# Reading a minibinder's interface with a LexA family protein

Our target is a LexA family protein from Shewanella.

Target sequence: MIRTLRQHFYLNDSINIASDYSELRTNLDDLLVLHPCATWFGVAQGDSMQDEGIYDRDILIIDRQVNALQGAVIVAQLNGEFICKIFDKKRRMLLSANPQYHAVPIRDCDTFSVEGIVIRSVRMHFKSSLQGLWSCTP

Starting minibinder: QKNEEIVEEAKKILKEIKENKKKASISEIILILILLLEADEFTEEMIKLLNEFSHGVKVFPIFN

A model of the two together, with the target as the first chain:
């Protein structure tokens, strides 16, 4: 049985693992996706969001129902291209989470549409048993 | 060679989704993406196929 530790994560390091078990959710889909009917997926390309923990070839889970507030990590279309940046809505700027990249203004001449916010990312660190994943029926 | 087998398995999963389900589940989409990424086959062709067979779930490259 997979138990969620999310609700207990904020209590501190003194939480006993055996007492922390919650049976609120046992399905990873329910943990990773908030609004299944309003969810898109992307694959990150590049390194401009590293300080947000988003790396090249990460799978991004994008929620289209949650409002993109100031400072959210968004996926947007800018002049026909899907991008991932920090949304500085107040200054109308797109910020990178990497000091090597400069903030990009959203100009009046740009075609810009926020498509959703990044709620989760999935990063693969070890390429070993992918065959076992889909060959192992529950 | 092994990558070709992995891509063919991803295509098989997509065909089963098209025939048997209205919309791909989250787990199915993530599995297919893992397969394509590990085989280095997250290509324009496979993205188009994924979007066609997933019945309204969008998948796209995101440039940082």
């Amino acid at each position: 049985m997979i138990r969620t530790l999310r609700q207990h994560f904020y209590l501190n390091d003194s939480i006993n693992i055996a007492s922390d078990y919650s049976e609120l959710r046992t399905n990873l889909d329910d943990l990773l996706v908030l609004h299944p009917c309003a969810t898109w997926f992307g694959v990150a390309q590049g390194d401009s969001m590293q300080d947000e923990g988003i790396y090249d070839r990460d799978i991004l889970i994008i929620d289209r129902q949650v409002n993109a507030l100031q400072g959210a990590v968004i996926v947007a279309q800018l002049n026909g291209e899907f991008i991932c940046k920090i949304f500085d809505k107040k200054r109308r700027m797109l910020l990178s989470a990497n000091p090597q990249y400069h903030a990009v203004p959203i100009r009046d001449c740009d075609t810009f549409s926020v498509e959703g916010i990044v709620i989760r990312s999935v990063r693969m660190h070890f390429k070993s048993s992918l065959q076992g994943l889909w060959s192992c029926t529950p | 060679q092994k990558n070709e087998e992995i891509v063919e398995e991803a295509k098989k999963i997509l065909k089963e989704i098209k025939e048997n389900k209205k919309k791909a589940s989250i787990s199915e989409i993530i599995l297919i993406l893992i397969l394509l990424l590990e085989a280095d086959e997250f290509t324009e062709e496979m993205i188009k196929l994924l979007n066609e067979f997933s019945h309204g779930v969008k998948v796209f490259p995101i440039f940082n």

Every structure and outcome we discuss is a computed prediction, with no laboratory measurement behind it.

## Trial 1: p.Glu9Asp, p.Leu33Phe and p.Leu37Gln

Judged against the start, our first working design, this variant's predicted hold on the target is far looser. Before the mutations, Leu33 and Leu37 in the binder's second helix rest on target Ile59, with Leu37 also reaching Val43 and Met124. Binder Glu9 has no steady partner. The variant cannot be placed reliably, so we can only infer that a bulky ring or a polar amide suits this hydrophobic patch poorly.

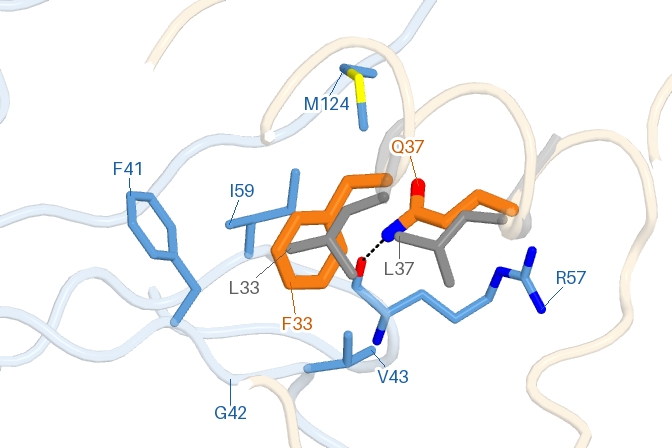
Here are p.Leu37Gln and p.Leu33Phe, with old side chains gray, new ones orange, and target residues, including Val43, Ile59 and Met124, blue. Each close-up shows one of several predicted models, with close polar atoms joined by dashes; some don't hold up in repeat predictions, and the text doesn't count them.

## Trial 2: p.Leu31Gln, p.Phe63Lys and p.Asn64Ala

For this variant, the interface is predicted to bind better, and it becomes the working design. On the binder's strand, Phe63 merely leaned on target Glu81; Lys63 forms a salt bridge with it and adds a backbone hydrogen bond to target Cys84. Terminal Ala64 gains backbone bonds to target Asp47 and Ser48 and touches Met49, while helical position 31 loses target Trp134. The better anchored tail probably helps, though no mutation is isolated.

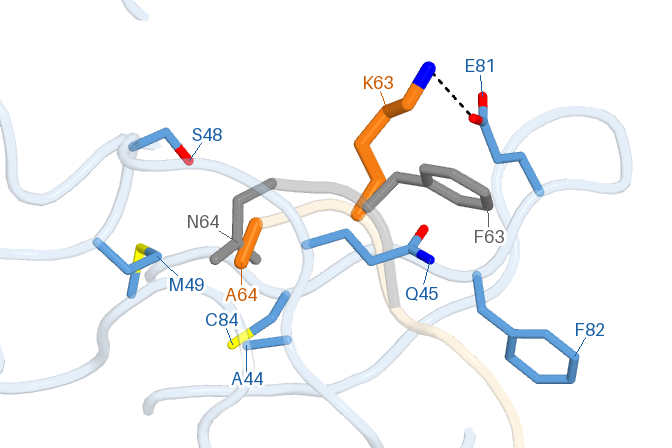
We see p.Asn64Ala and p.Phe63Lys beside target Ser48, Met49, Glu81 and Cys84.

## Trial 3: p.Leu33Val and p.Lys63Tyr

This pair is a large predicted regression from the working design. Binder Val33 still meets target Ile59, and Tyr63 keeps its backbone bonds, but a neutral ring cannot form the salt bridge to target Glu81. The bridge from binder Asp40 to target Arg57 also disappears. Lost charge pairing is a plausible cause, although the smaller valine may contribute.

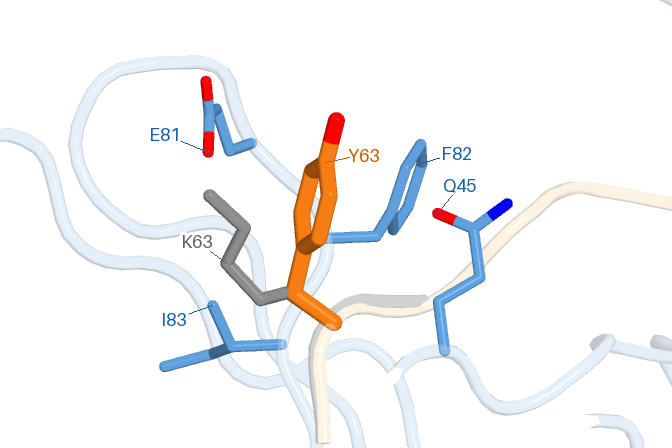
The mutation p.Lys63Tyr appears with target Gln45, Glu81 and Phe82.

## Trial 4: p.Glu38Asn

The binder carrying p.Glu38Asn is expected to underperform the working design. Glu38, at the end of the second helix, lies against target Lys127 and hydrogen bonds to Ser128. Asparagine keeps the first contact but loses those bonds, suggesting that glutamate's reach or negative charge matters here.

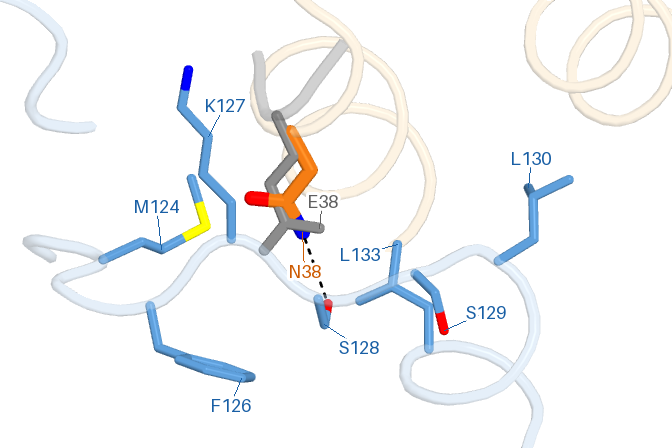
Target Lys127, Ser128 and Ser129 accompany p.Glu38Asn.

## Trial 5: p.Ile34Val, p.Glu38Arg and p.Asp40Asn

Compared with the working design, this variant has a looser modelled hold. Binder Val34 still touches target Met124. Arg38 retains only a bond to the backbone of target Ser128, and Asn40, in the following loop, gives up the salt bridge to target Arg57. Removing acids near the target's basic residues is a likely cost, but we cannot apportion it.

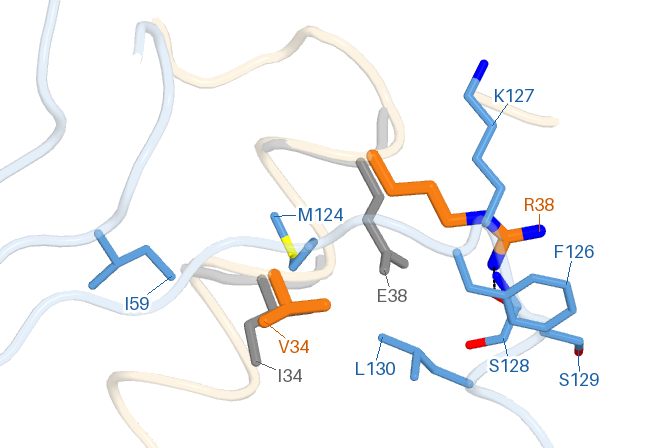
This view shows p.Glu38Arg and p.Ile34Val with target Met124, Lys127 and Ser128.

## Trial 6: p.Ile6Leu and p.Ile29Met

With these mutations, the interface is computed to bind better, so both join the working design. Neither changes partner: position 6, in the first helix, stays on target Leu130, and position 29, in the second, on target Phe41. Elsewhere, binder Ile26 gains target Val33 and Thr39, and binder Val59 reaches Phe41. Reshaped hydrophobic side chains may let the surfaces settle together more closely.

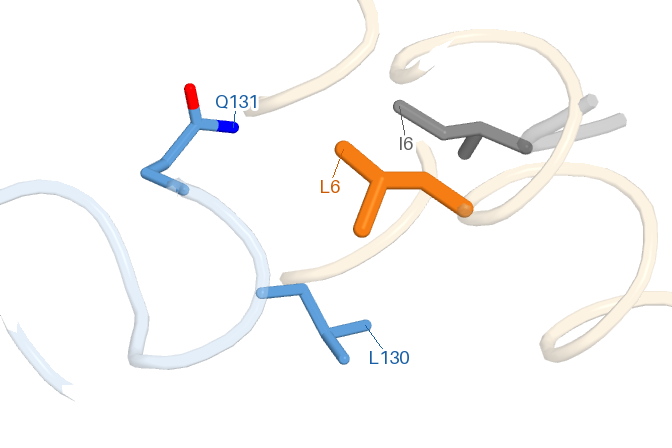
Here is p.Ile6Leu beside target Leu130 and Gln131.

## Trial 7: p.Glu16Arg, p.Phe60Arg and p.Pro61Leu

Together these mark a large step back in predicted binding. Binder position 16 has no lasting contact before or after. On the strand, Arg60 keeps phenylalanine's target neighbours, Trp40 and Phe82, while Leu61 adds target Val43. Binder Ile26 loses target Thr39, and binder Val59 loses target Phe41. A charge between aromatic rings may be costly, as may losing proline's rigidity.

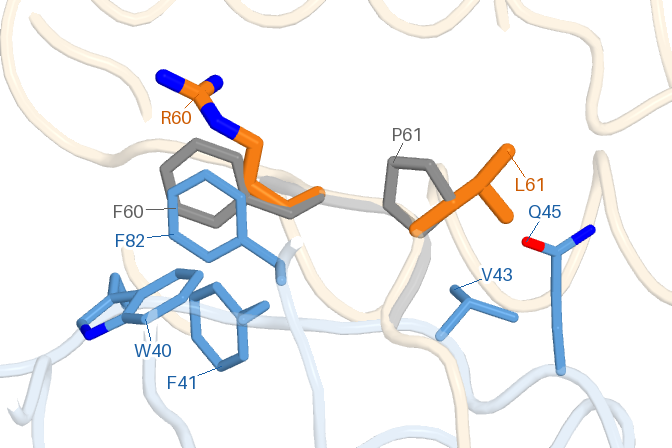
We see p.Phe60Arg and p.Pro61Leu with target Trp40, Val43, Gln45 and Phe82.

## Trial 8: p.Glu38Arg and p.Lys58Arg

Carrying this pair, the binder falls far short of the working design in predicted binding. Loop residue Arg58 behaves like lysine, touching target Trp40 and pairing with the Phe41 backbone. Arg38 trades hydrogen bonds with target Ser128 for one to the backbone of Lys127. That puts a positive side chain beside a target lysine, a reasonable suspect, though Arg58 cannot be cleared.

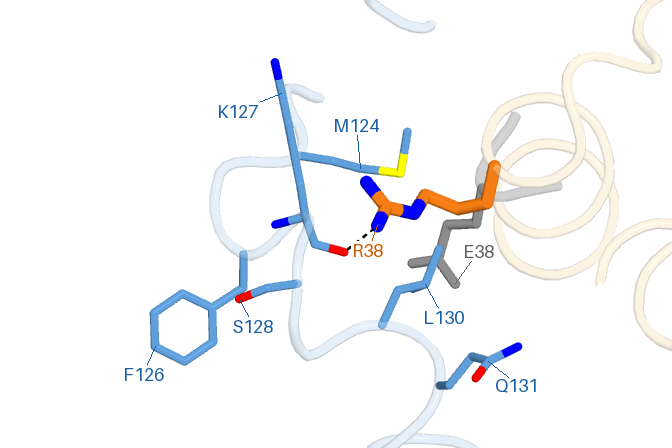
The mutation p.Glu38Arg appears with target Phe126, Lys127 and Ser128.

## Trial 9: p.Phe60Arg

Judged against the working design, p.Phe60Arg alone gives a looser predicted hold. Position 60 keeps its backbone bonds to target Phe41 and Val43 and still touches Trp40 and Phe82, although binder Val59 slips off Phe41. Similar contacts can conceal different chemistry: arginine probably pays to shed water in a site that suits phenylalanine.

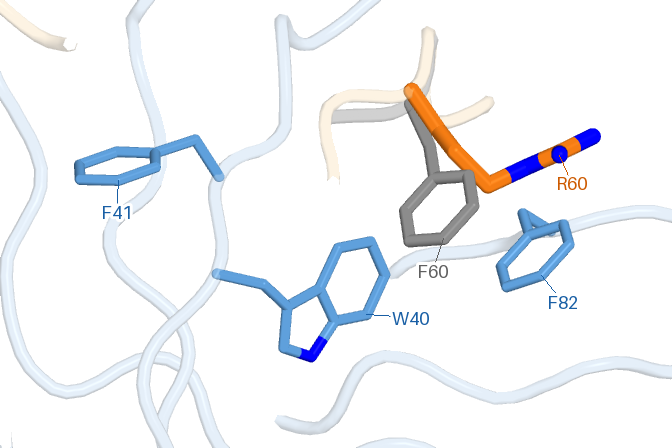
Target Trp40, Phe41 and Phe82 accompany p.Phe60Arg.

## Trial 10: p.Leu35Met, p.Pro61Phe and p.Lys63Glu

For this combination, the interface is predicted to bind far worse. Binder Met35 only grazes target Ser129, and Phe61 rests on target Gln45 as proline did. Glu63 keeps the backbone pairing but puts a negative charge beside target Glu81. Turning a salt bridge into repulsion is the likeliest explanation.

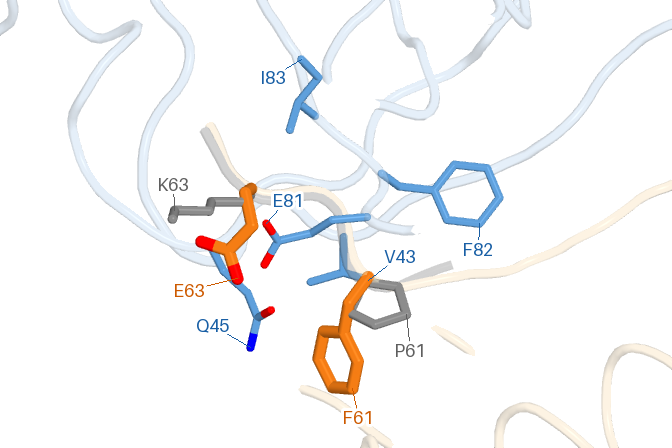
This view shows p.Lys63Glu and p.Pro61Phe with target Gln45 and Glu81.

## Trial 11: p.Leu37Ala

This single mutation is a large predicted regression from the working design. From the second helix, Leu37 spans target Val43, Ile59 and Met124; alanine's methyl group reaches only Ile59. We can infer that this patch needs a hydrophobic side chain big enough to fill it.

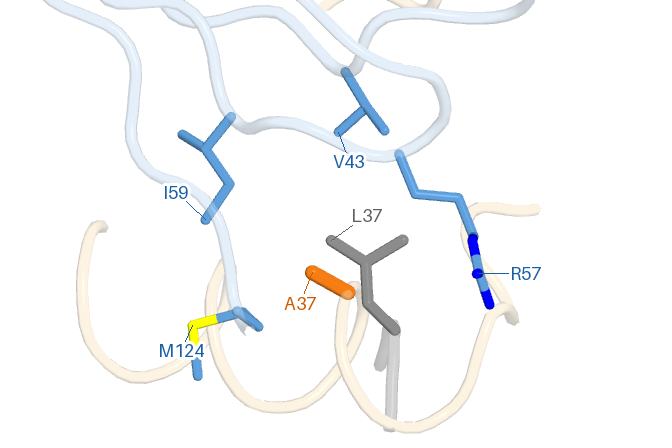
Here is p.Leu37Ala among target Val43, Arg57, Ile59 and Met124.

## Trial 12: p.Phe53Tyr and p.Ala64Asn

With this pair, the binder is expected to underperform the working design. Position 53, in the third helix, makes no consistent target contact either way. Restoring Asn64 adds a contact with target Gly46 but loses the backbone pairing with Asp47 and Ser48. A small terminal residue seems to fit that loop better, though the tyrosine could matter indirectly.

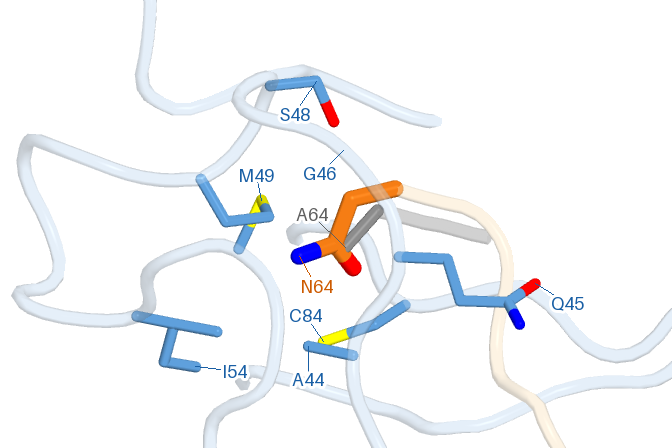
We see p.Ala64Asn beside target Gln45, Gly46, Ser48 and Met49.

## Trial 13: p.Lys2Ile and p.Lys63Arg

This variant's predicted hold is about as firm as that of the working design, which we keep. Binder Arg63 preserves the salt bridge to target Glu81 and the backbone bonds, consistent with either positive residue serving here. In the first helix, Ile2 loses lysine's contact with target Gln131, with no evident net cost.

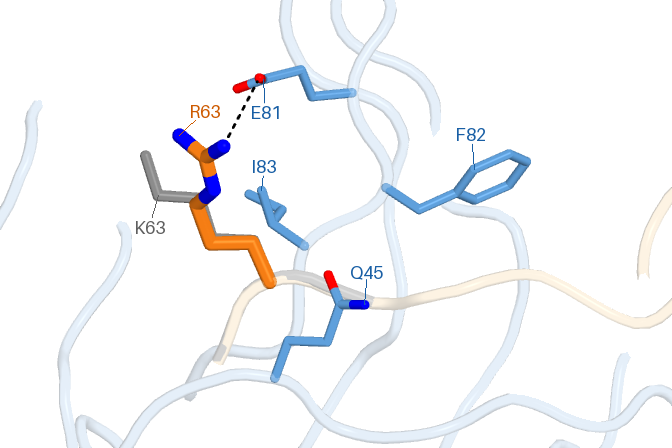
The mutation p.Lys63Arg appears with target Glu81, Phe82 and Ile83.

## Trial 14: p.Ile30Leu

For p.Ile30Leu, the interface is modelled to bind worse. Leucine, in the second helix, keeps target Phe41 and even adds Ile59. However, binder Ser27 loses its backbone bond to target Asp29, and binder Ala64 leaves target Met49. Different branching may shift the fit, but the contacts give no clear explanation.

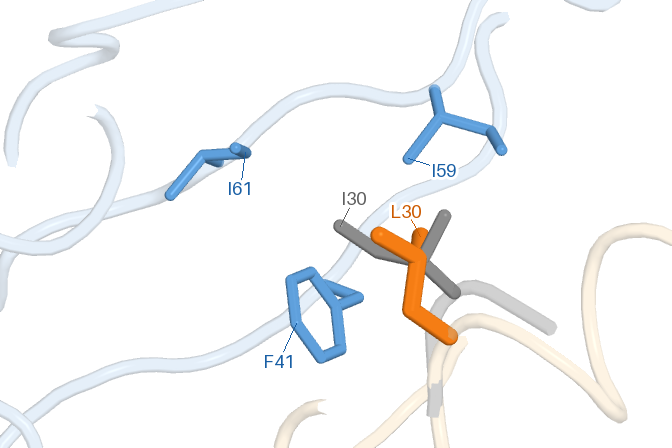
Target Phe41, Ile59 and Ile61 accompany p.Ile30Leu.

## Trial 15: p.Ile30Gln and p.Glu38Ile

These mutations bring a steep drop in predicted binding. In the working design, Ile30 lies on target Phe41 and Glu38 bonds to target Ser128. The variant has no dependable bound arrangement, so its contacts are unknown. Both swaps look mismatched: one offers an amide to a hydrophobic surface, the other a hydrocarbon to polar partners.

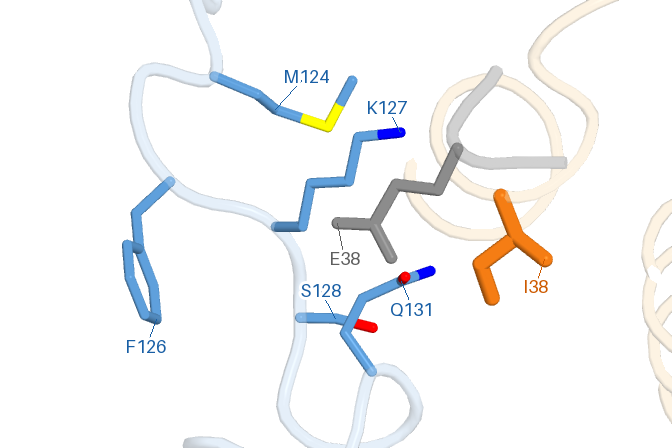
With the variant laid onto the earlier design's pose, p.Glu38Ile appears near target Lys127 and Ser128.

## Trial 16: p.Val59Thr and p.Phe60Ser

The binder carrying these strand mutations is predicted to trail the working design by a wide margin. Thr59 adds a hydrogen bond to the backbone of target Phe41. Ser60 keeps its backbone pairing and touches target Phe82, but no longer reaches Trp40. The extra bond apparently cannot make up for a missing aromatic ring.

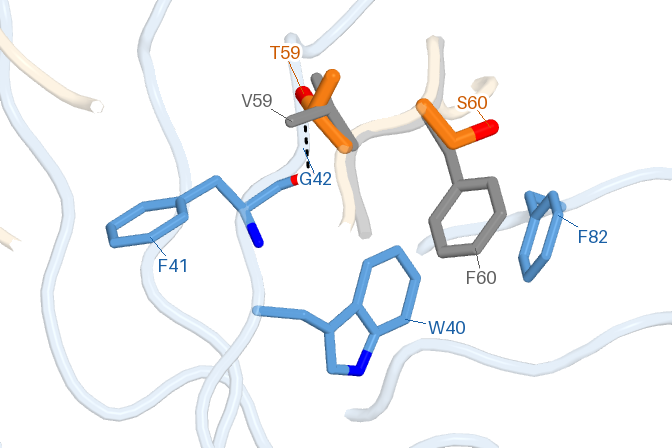
This view shows p.Phe60Ser and p.Val59Thr with target Trp40, Phe41 and Phe82.

## Trial 17: p.Ile26Ala

Judged against the working design, p.Ile26Ala has a firmer predicted hold, and we carry it forward. Early in the second helix, Ile26 touched target Asp29, Val33, Thr39 and Phe41. Alanine rests only on Phe41, but its backbone bonds to Asp29. Binder Ile30 gains target Ile59, while binder Leu33 loses Phe41. Less bulk may let the helix seat more comfortably.

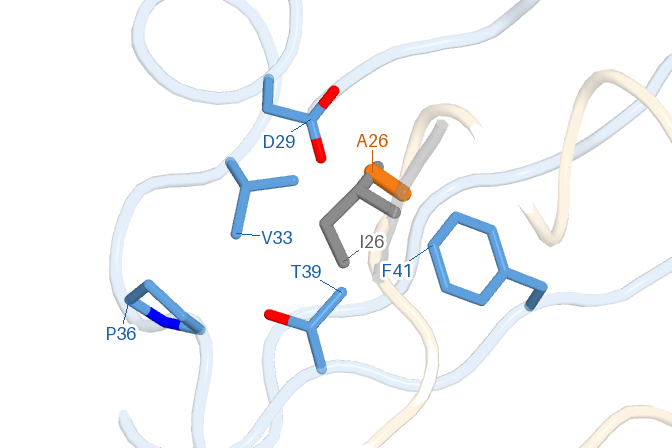
Here is p.Ile26Ala among target Asp29, Val33, Thr39 and Phe41.

## Trial 18: p.Ser27Val and p.Phe60Arg

For this pair, the interface is predicted to bind worse. Binder Val27 gains target Leu28 but lacks the hydroxyl that bonded to target Asp29. Arg60 stays against target Trp40 and Phe82, yet loses target Ile62 and Val75. Arginine already fared poorly here alone, so valine's share is uncertain.

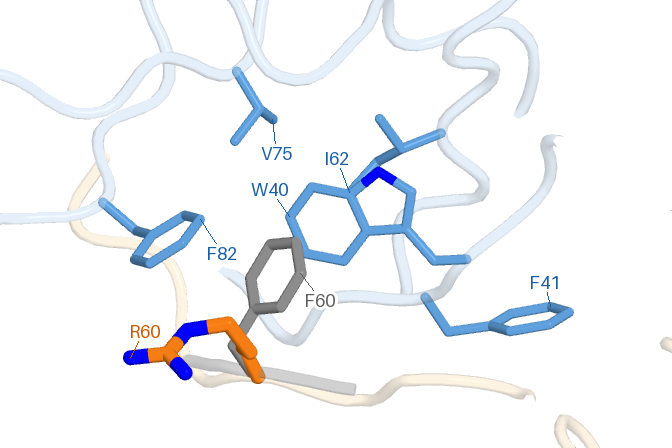
We see p.Phe60Arg with target Trp40, Ile62, Val75 and Phe82.

## The final design and what the target wants

The best design comes from trial 17 and is predicted to bind far better than the start. It carries p.Ile6Leu, p.Ile26Ala, p.Ile29Met, p.Leu31Gln, p.Phe63Lys and p.Asn64Ala.

Final sequence: QKNEELVEEAKKILKEIKENKKKASASEMIQILILLLEADEFTEEMIKLLNEFSHGVKVFPIKA

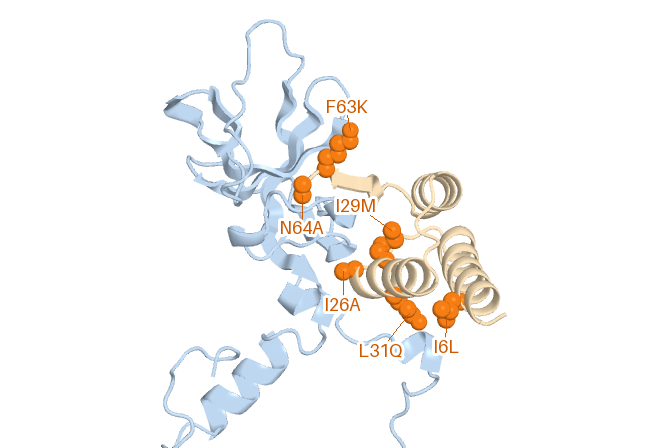
The final complex shows the target in pale blue and the binder in pale orange, with side chains that differ from the start as orange spheres.

The predictions favor a binder strand that pairs its backbone with target Phe41, Val43 and Gln45 on one side, and Phe82 and Cys84 on the other. Binder Phe60 and Ile62 supply hydrophobic packing, although Ile62 is never varied. Position 63 prefers a positive charge facing target Glu81, and a small residue appears to suit position 64.

Along the second helix, they favor hydrophobic side chains against target Phe41, Val43, Ile59 and Met124, particularly binder Leu37 and Ile30, with a small alanine at 26. At the edges, binder Ser27 bonds to target Asp29, Glu38 meets the target stretch from Lys127 to Ser129, and Asp40 pairs with target Arg57.

They argue against shrinking binder Leu37, replacing Glu38 or putting arginine at 60. With less certainty, because those mutations come in combinations, they also disfavor polar residues on the helix's hydrophobic face, serine at 60 and an acid at 63.